Side-chain preferences at the interface between a nanobody and a bacterial thioesterase

The starting design is a 116-residue nanobody (VHH) that sits against a helix and the adjoining loop of its target, a thioesterase from Pseudomonadota. Every structure and every effect on binding described here is a computational prediction, with no measurement behind it.

Target sequence: MSRIKIDIPETIHFTTQLTAQIGDINYGNHVSNDAFLRMAHEARLRFLMHFSYSEMNIEGAGLIMADAAIQFLSQAFYADVLNVHVSVTHIGRAGFTLVYIFEHADDQKAIARIQNGMVFFDYDAQTVTPTPEAFKNLFA

Starting nanobody sequence: QLQLVESGGGLVQAGGSMRLSCAASGSSFTNSWGWHRQAPGKQRELVAAIHDTSQYYDDSVKGRFTISRDNTKNTVYLQMNSLKVEDTAVYYCARLENIYSPKKYWGQGTQVTVSS

Here is the predicted structure of the unmutated complex.
């Protein structure tokens, strides 16, 4: 059985810091597996707003998440400060992949990696739409 | 309803400086601002953006332009130094109403003209 492996992208487009809060901690006294998805969502929103975008407006197009993959590398604990590096990869005809690299802020020890498949979507027409050209130019 | 008013544009010689301002009236659930520009015959492009403590600059202006904001005045600024003729454009400020809204608010634009 091969495990999910998520490669570190060559280019980092955005970095933010998140602090593990009590709501992130499970009864095993560490950041829960599902909390990383919530942290990735926060990082994605900050990333989008950093470029003057939102999930409902990237050059007029919305986004839907098609899939997610998570690789767990080490644990994080209450009050840990995490760097979250966000990269746009695999820009396609109607979507792209987001990769999130989680590491401890103080020593850059690897914690987790997340990959999201994202698809551009017109919510009014209920159809997949092409990747906006300005988006390609910004992250190519 | 959120309204944006740009000011500070005009004519400047190459190598000069200019400061644009954009004041918002009304409120927004985000503190995300963008400056865009549209040169004659070109598409509107993102020039600089600020959200919380993070800032984005297009490569063509990095090191010359600085975005900043004053939350007490509900205003964003664009300090433009070492201006080039290629910076000639109409500059627009933009702001999101909230993190999920498809609506982005735009100002009317202010002309910046850089003469050689």
């Amino acid at each position: 059985m091969s495990r999910i492996k998520i490669d570190i992208p060559e280019t980092i487009h955005f970095t933010t810091q998140l602090t593990a809060q009590i709501g992130d901690i499970n009864y095993g006294n560490h950041v829960s597996n599902d909390a990383f998805l919530r942290m990735a969502h926060e990082a994605r929103l900050r990333f989008l707003m950093h470029f003057s975008y939102s999930e409902m407006n990237i050059e007029g197009a919305g986004l839907i998440m098609a899939d997610a993959a998570i690789q767990f590398l080490s644990q994080a604990f209450y009050a840990d400060v995490l760097n979250v590096h966000v990269s746009v990869t695999h820009i396609g005809r109607a979507g792209f992949t987001l990769v999130y690299i989680f590491e401890h802020a103080d020593d850059q020890k690897a914690i987790a990696r997340i990959q999201n498949g994202m698809v551009f979507f017109d919510y009014d027409a209920q159809t997949v739409t092409p990747t906006p050209e300005a988006f390609k130019n910004l992250f190519a | 309803q959120l309204q944006l008013v740009e000011s500070g544009g005009g004519l400047v010689q190459a190598g000069g400086s200019m400061r644009l301002s954009c004041a918002a009236s009304g409120s927004s659930f985000t503190n995300s601002w963008g400056w865009h520009r549209q040169a004659p015959g070109k598409q509107r492009e993102l020039v600089a953006a600020i959200h919380d403590t993070s800032q984005y600059y297009d490569d063509s202006v990095k090191g010359r332009f600085t975005i900043s904001r004053d939350n007490t005045k509900n205003t964003v600024y664009l300090q433009m130094n070492s201006l080039k003729v290629e910076d000639t454009a109409v500059y627009y400020c933009a702001r999101l109403e909230n993190i999920y809204s498809p609506k982005k608010y735009w100002g009317q634009g202010t002309q910046v003209t850089v003469s050689s």

Numbering runs sequentially along each chain and follows no antibody convention. On the target helix, M49 is surrounded by nanobody T30, H51 and I99, while S32 hydrogen-bonds to its backbone. Nanobody L46, S54 and Y56 cover target H50 and F51, with Y56 also reaching L138. From CDR3, L96, S101, P102 and K104 engage the target loop between S52 and N57. Each candidate is made from, and compared with, the best design so far, called the incumbent.

The first candidate carries N98S and Y100F in CDR3. N98 has no consistent partner, and Y100 only grazes target L45, E55 and M56. The pair scores above the starting design and becomes the incumbent. S98 remains unengaged and F100 just brushes M56. Elsewhere, nanobody A49 meets target F51, L96 reaches target N57, and S101 loses its hydrogen bond to target S54. The substituted residues' own contacts do not explain the gain.

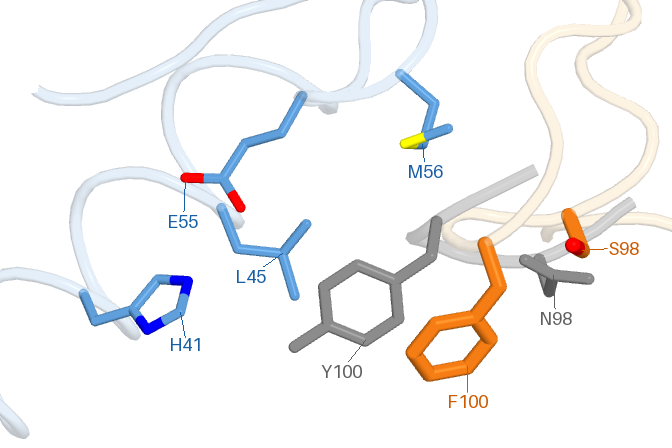
Y100F and N98S are shown near target H41, L45, E55 and M56, with old side chains in gray, new ones in orange and target residues in blue. The close-ups each come from a single predicted structure, whose polar contacts are dashed; a bond that most other predictions lack is treated as absent in the text.

The second candidate combines W33I in CDR1 with H51Y in CDR2. W33 lies at the edge of target S52, and H51 rests against target M49. Predicted binding falls sharply, and no reliable pose emerges. Removing the tryptophan may undermine the nanobody's own packing, or tyrosine may crowd M49, but the effects cannot be separated.

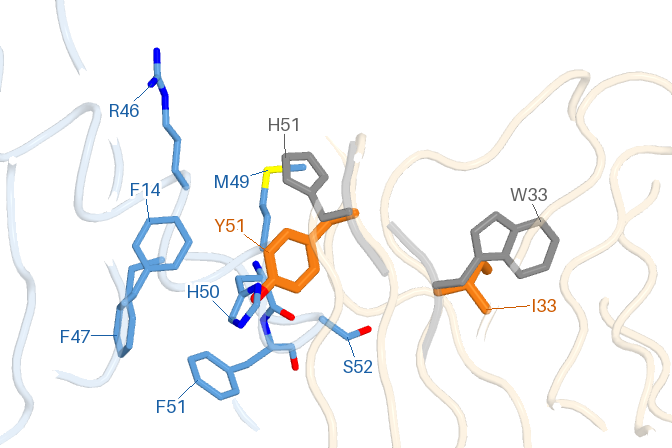
W33I and H51Y are superposed on the earlier pose, near target M49, H50, F51 and S52.

L96S replaces a CDR3 leucine lying against target Y53, S54 and N57. This candidate scores far below the incumbent and cannot be placed with confidence. Serine is short and polar, so it probably fails to supply the nonpolar surface on which the target loop rests.

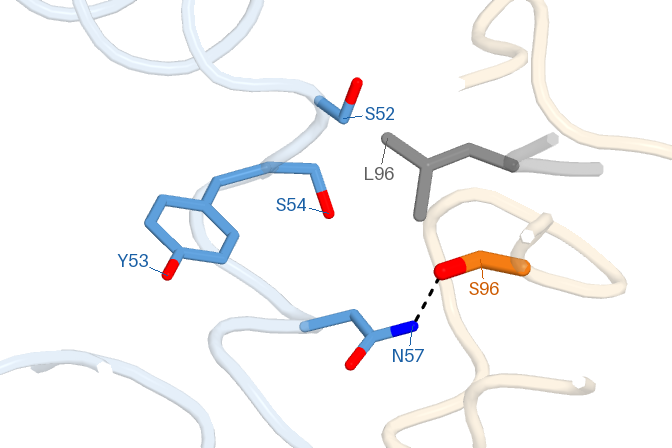
L96S is shown with target S52, Y53, S54 and N57.

Further along CDR3, I99P alters a residue in contact with target L45 and M49. The substitution is predicted to boost binding and is carried forward. Proline keeps both contacts and adds a main-chain hydrogen bond with target E55, while S101 regains its bond to target S54. Nanobody L46 and L96 pick up target S52, although T30, A49 and L96 give up other packing. The proline ring plausibly holds CDR3 in a shape that matches the target backbone.

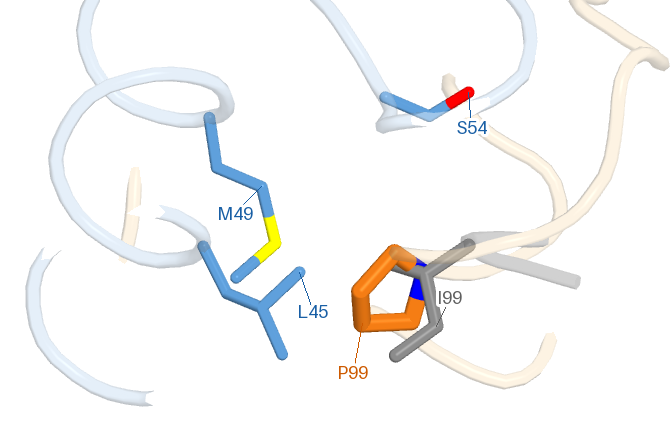
I99P is shown with target L45, M49 and S54.

The next candidate pairs Y56V in CDR2 with S101Y in CDR3. Y56 spans target H50, F51 and L138, and the backbone of S101 bonds to target S54. Together they score far below the incumbent, leaving the pose uncertain. Valine may lack the reach of an aromatic ring, and tyrosine may be too bulky at position 101.

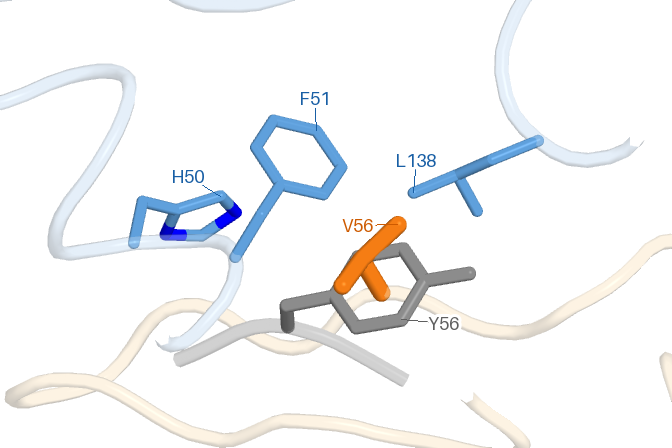
Y56V is shown with target H50, F51 and L138.

G34A and P99V change a CDR1 glycine that skims target S52 and the proline that engages target L45, M49 and E55. A large loss of binding is predicted. A34 stays as peripheral as the glycine, but V99 loses the proline's contacts and merely grazes target S54. The bond from S32 to target M49 also disappears, as does the packing of L46 on target S52 and of Y56 on L138. This suggests a displaced CDR3, though the alanine may contribute.

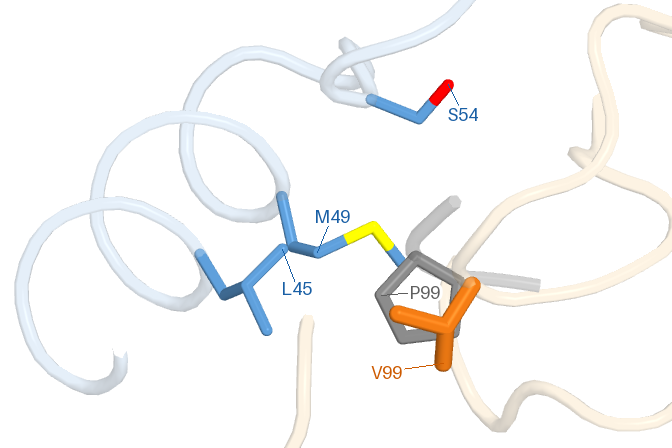
P99V appears beside target L45, M49 and S54.

P99H alone exchanges the same proline, seated on target L45 and M49, for a polar aromatic residue. It scores far below the incumbent and yields no dependable complex. Histidine probably suits this nonpolar patch poorly and leaves the backbone freer.

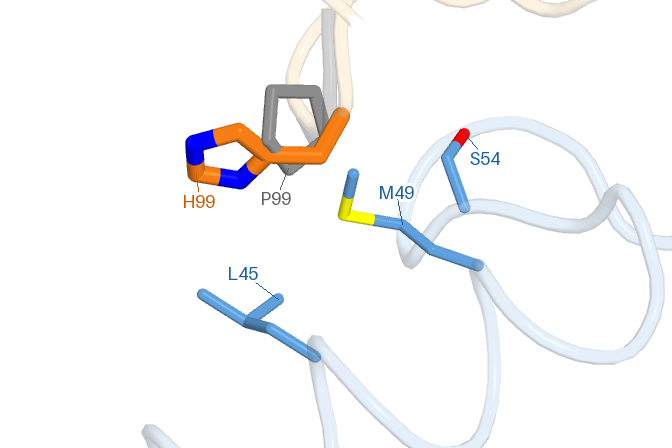
P99H appears beside target L45, M49 and S54.

P99K offers those two target residues a lysine in place of the proline. Predicted binding is again greatly diminished, with no settled pose. A flexible, charged side chain would be costly to bury against leucine and methionine, and it too lacks proline's restraint.

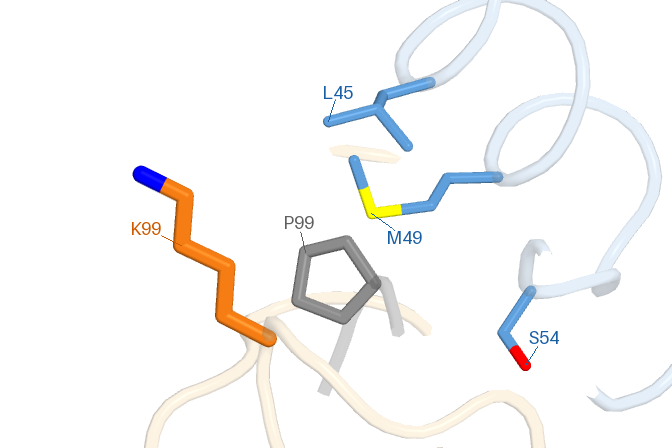
P99K is superposed on the earlier pose, beside target L45, M49 and S54.

In CDR1, S32Y replaces the serine that hydrogen-bonds to the backbone of target M49. The candidate falls far below the incumbent, and its placement is unresolved. So close to the target's main chain, there is probably no room for a ring.

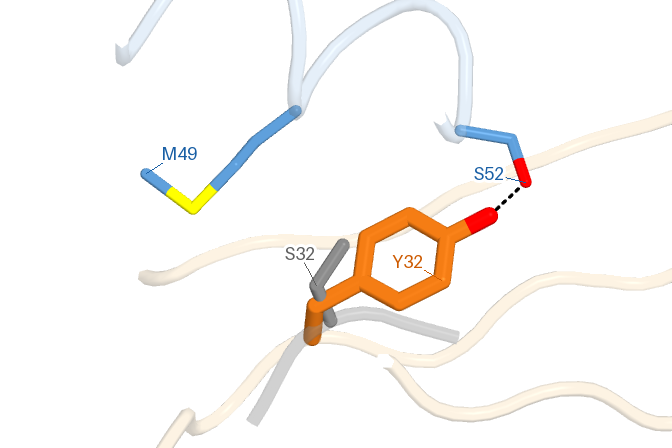
S32Y is shown with target M49 and S52.

Y56A and P102G act on separate parts of the interface. Y56 covers target H50, F51 and L138, whereas P102 in CDR3 leans on target M56 and bonds through its backbone to N57. The combination is predicted to diminish binding severely, and no trustworthy pose is found. Both substitutions remove packing surface, so either could be responsible.

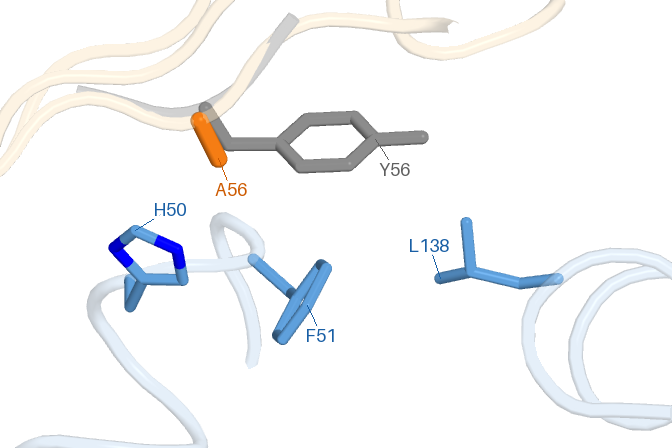
Y56A, from the paired substitution, is shown with target H50, F51 and L138.

Y56A by itself isolates the tyrosine's contribution at target H50, F51 and L138. It also scores far below the incumbent. Alanine still touches H50 and F51 but no longer reaches L138, and nanobody L46 loses target S52. The ring's value probably lies in bridging the whole patch, which a methyl group cannot do.

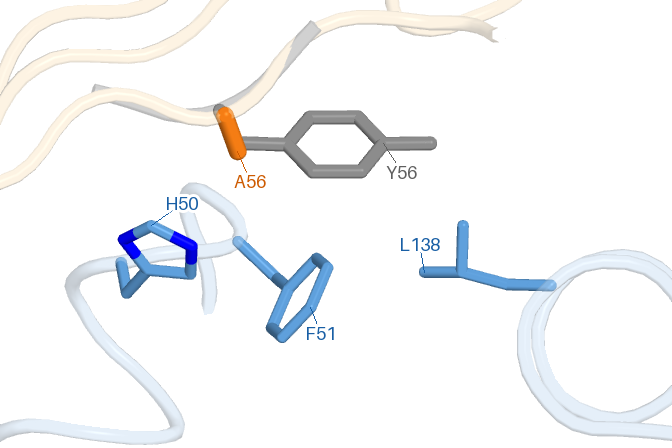
Y56A alone is shown with target H50, F51 and L138.

Another candidate joins S32W, at the serine bonded to target M49, with Y56S, at the tyrosine over H50, F51 and L138. Predicted binding drops steeply, and the nanobody has no well-defined position. Crowding at position 32 and lost coverage at position 56 would both agree with the earlier single substitutions.

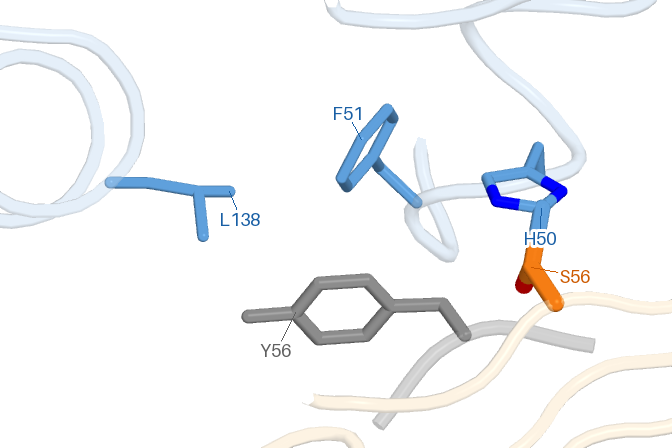
Y56S is shown with target H50, F51 and L138.

S32A and F100Y remove the hydroxyl that bonds to target M49 and restore one to the ring now resting on target L45. This candidate scores above the incumbent and replaces it. A32 packs against M49, T30 regains its contact there, and Y100 forms a main-chain hydrogen bond with target M56 in place of the L45 contact. Small size thus seems to matter more than hydrogen bonding at position 32, although neither substitution can be credited alone.

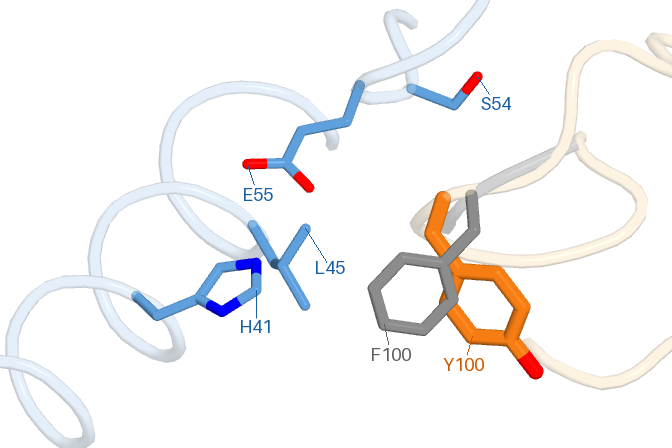
F100Y is shown with target H41, L45, S54 and E55.

S101T and K104S concern the polar contacts of CDR3. The backbone of S101 bonds to target S54, and K104 bonds to both the backbone and side chain of target S52. The result lies far below the incumbent, without a credible pose. Serine is probably too short to replace lysine, and threonine's branch may also disturb the loop.

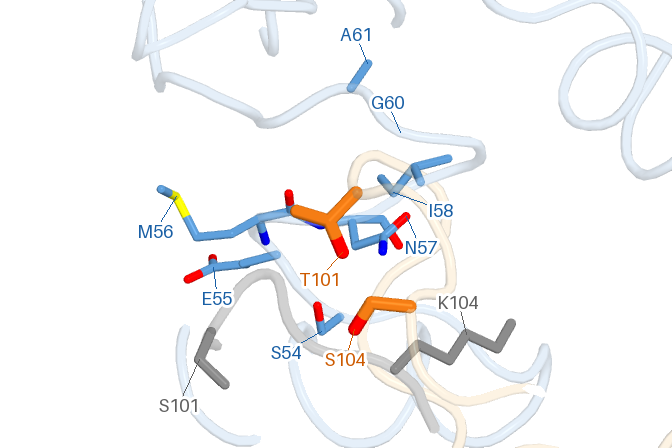
S101T and K104S are superposed on the earlier pose, near target S54, E55, M56 and N57.

Y100L and P102G change two CDR3 residues that meet target M56, the first through its backbone and the second by packing. They are predicted to diminish binding. L100 keeps the backbone bond and adds packing on target L45 and E55, while G102 retains the bond to target N57 but loses M56. Lost packing and added flexibility at position 102 may outweigh what leucine offers, though the two are not tested apart.

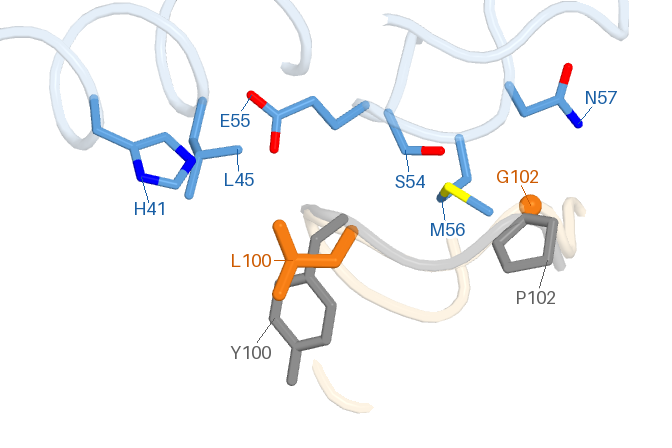
Y100L and P102G are shown with target L45, E55, M56 and N57.

A49F and L96W enlarge a CDR2 alanine at the fringe of target H50, F51 and S52, and the CDR3 leucine now lying against M49, S52 and Y53. The candidate scores far below the incumbent, and no convincing arrangement is obtained. One or both rings probably overfill the space between the proteins.

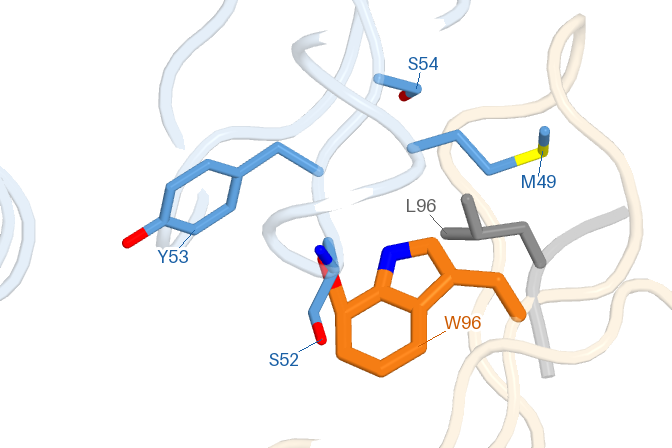
L96W is shown with target M49, S52, Y53 and S54.

The best design overall is therefore the incumbent formed by S32A and F100Y, which scores far above the starting design and has a confidently predicted interface. Because position 100 has returned to tyrosine, it differs from the start only by S32A, N98S and I99P.

Final nanobody sequence: QLQLVESGGGLVQAGGSMRLSCAASGSSFTNAWGWHRQAPGKQRELVAAIHDTSQYYDDSVKGRFTISRDNTKNTVYLQMNSLKVEDTAVYYCARLESPYSPKKYWGQGTQVTVSS

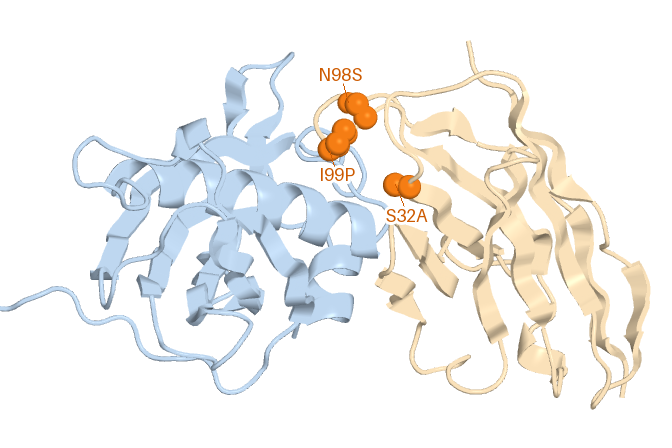
The whole final complex is shown with the target in pale blue, the nanobody in pale orange and the side chains that differ from the start as orange spheres.

The predictions favor a binder that encloses target M49 with compact side chains, notably a small residue at position 32, leucine at 96 and proline at 99, supported by T30 and H51. They favor tyrosine at 56 to span target H50, F51 and L138. Along the target loop, they favor backbone hydrogen bonds from binder positions 99 to 102. Paired substitutions give weaker support to serine at 101, proline at 102 and a long hydrogen-bond donor such as lysine at 104, and leave either tyrosine or phenylalanine plausible at 100. The changes to avoid are aromatic bulk at 32, a short side chain at 56, a small polar residue at 96 and histidine or lysine at 99, and probably also valine at 99 and large rings at 49 or 96.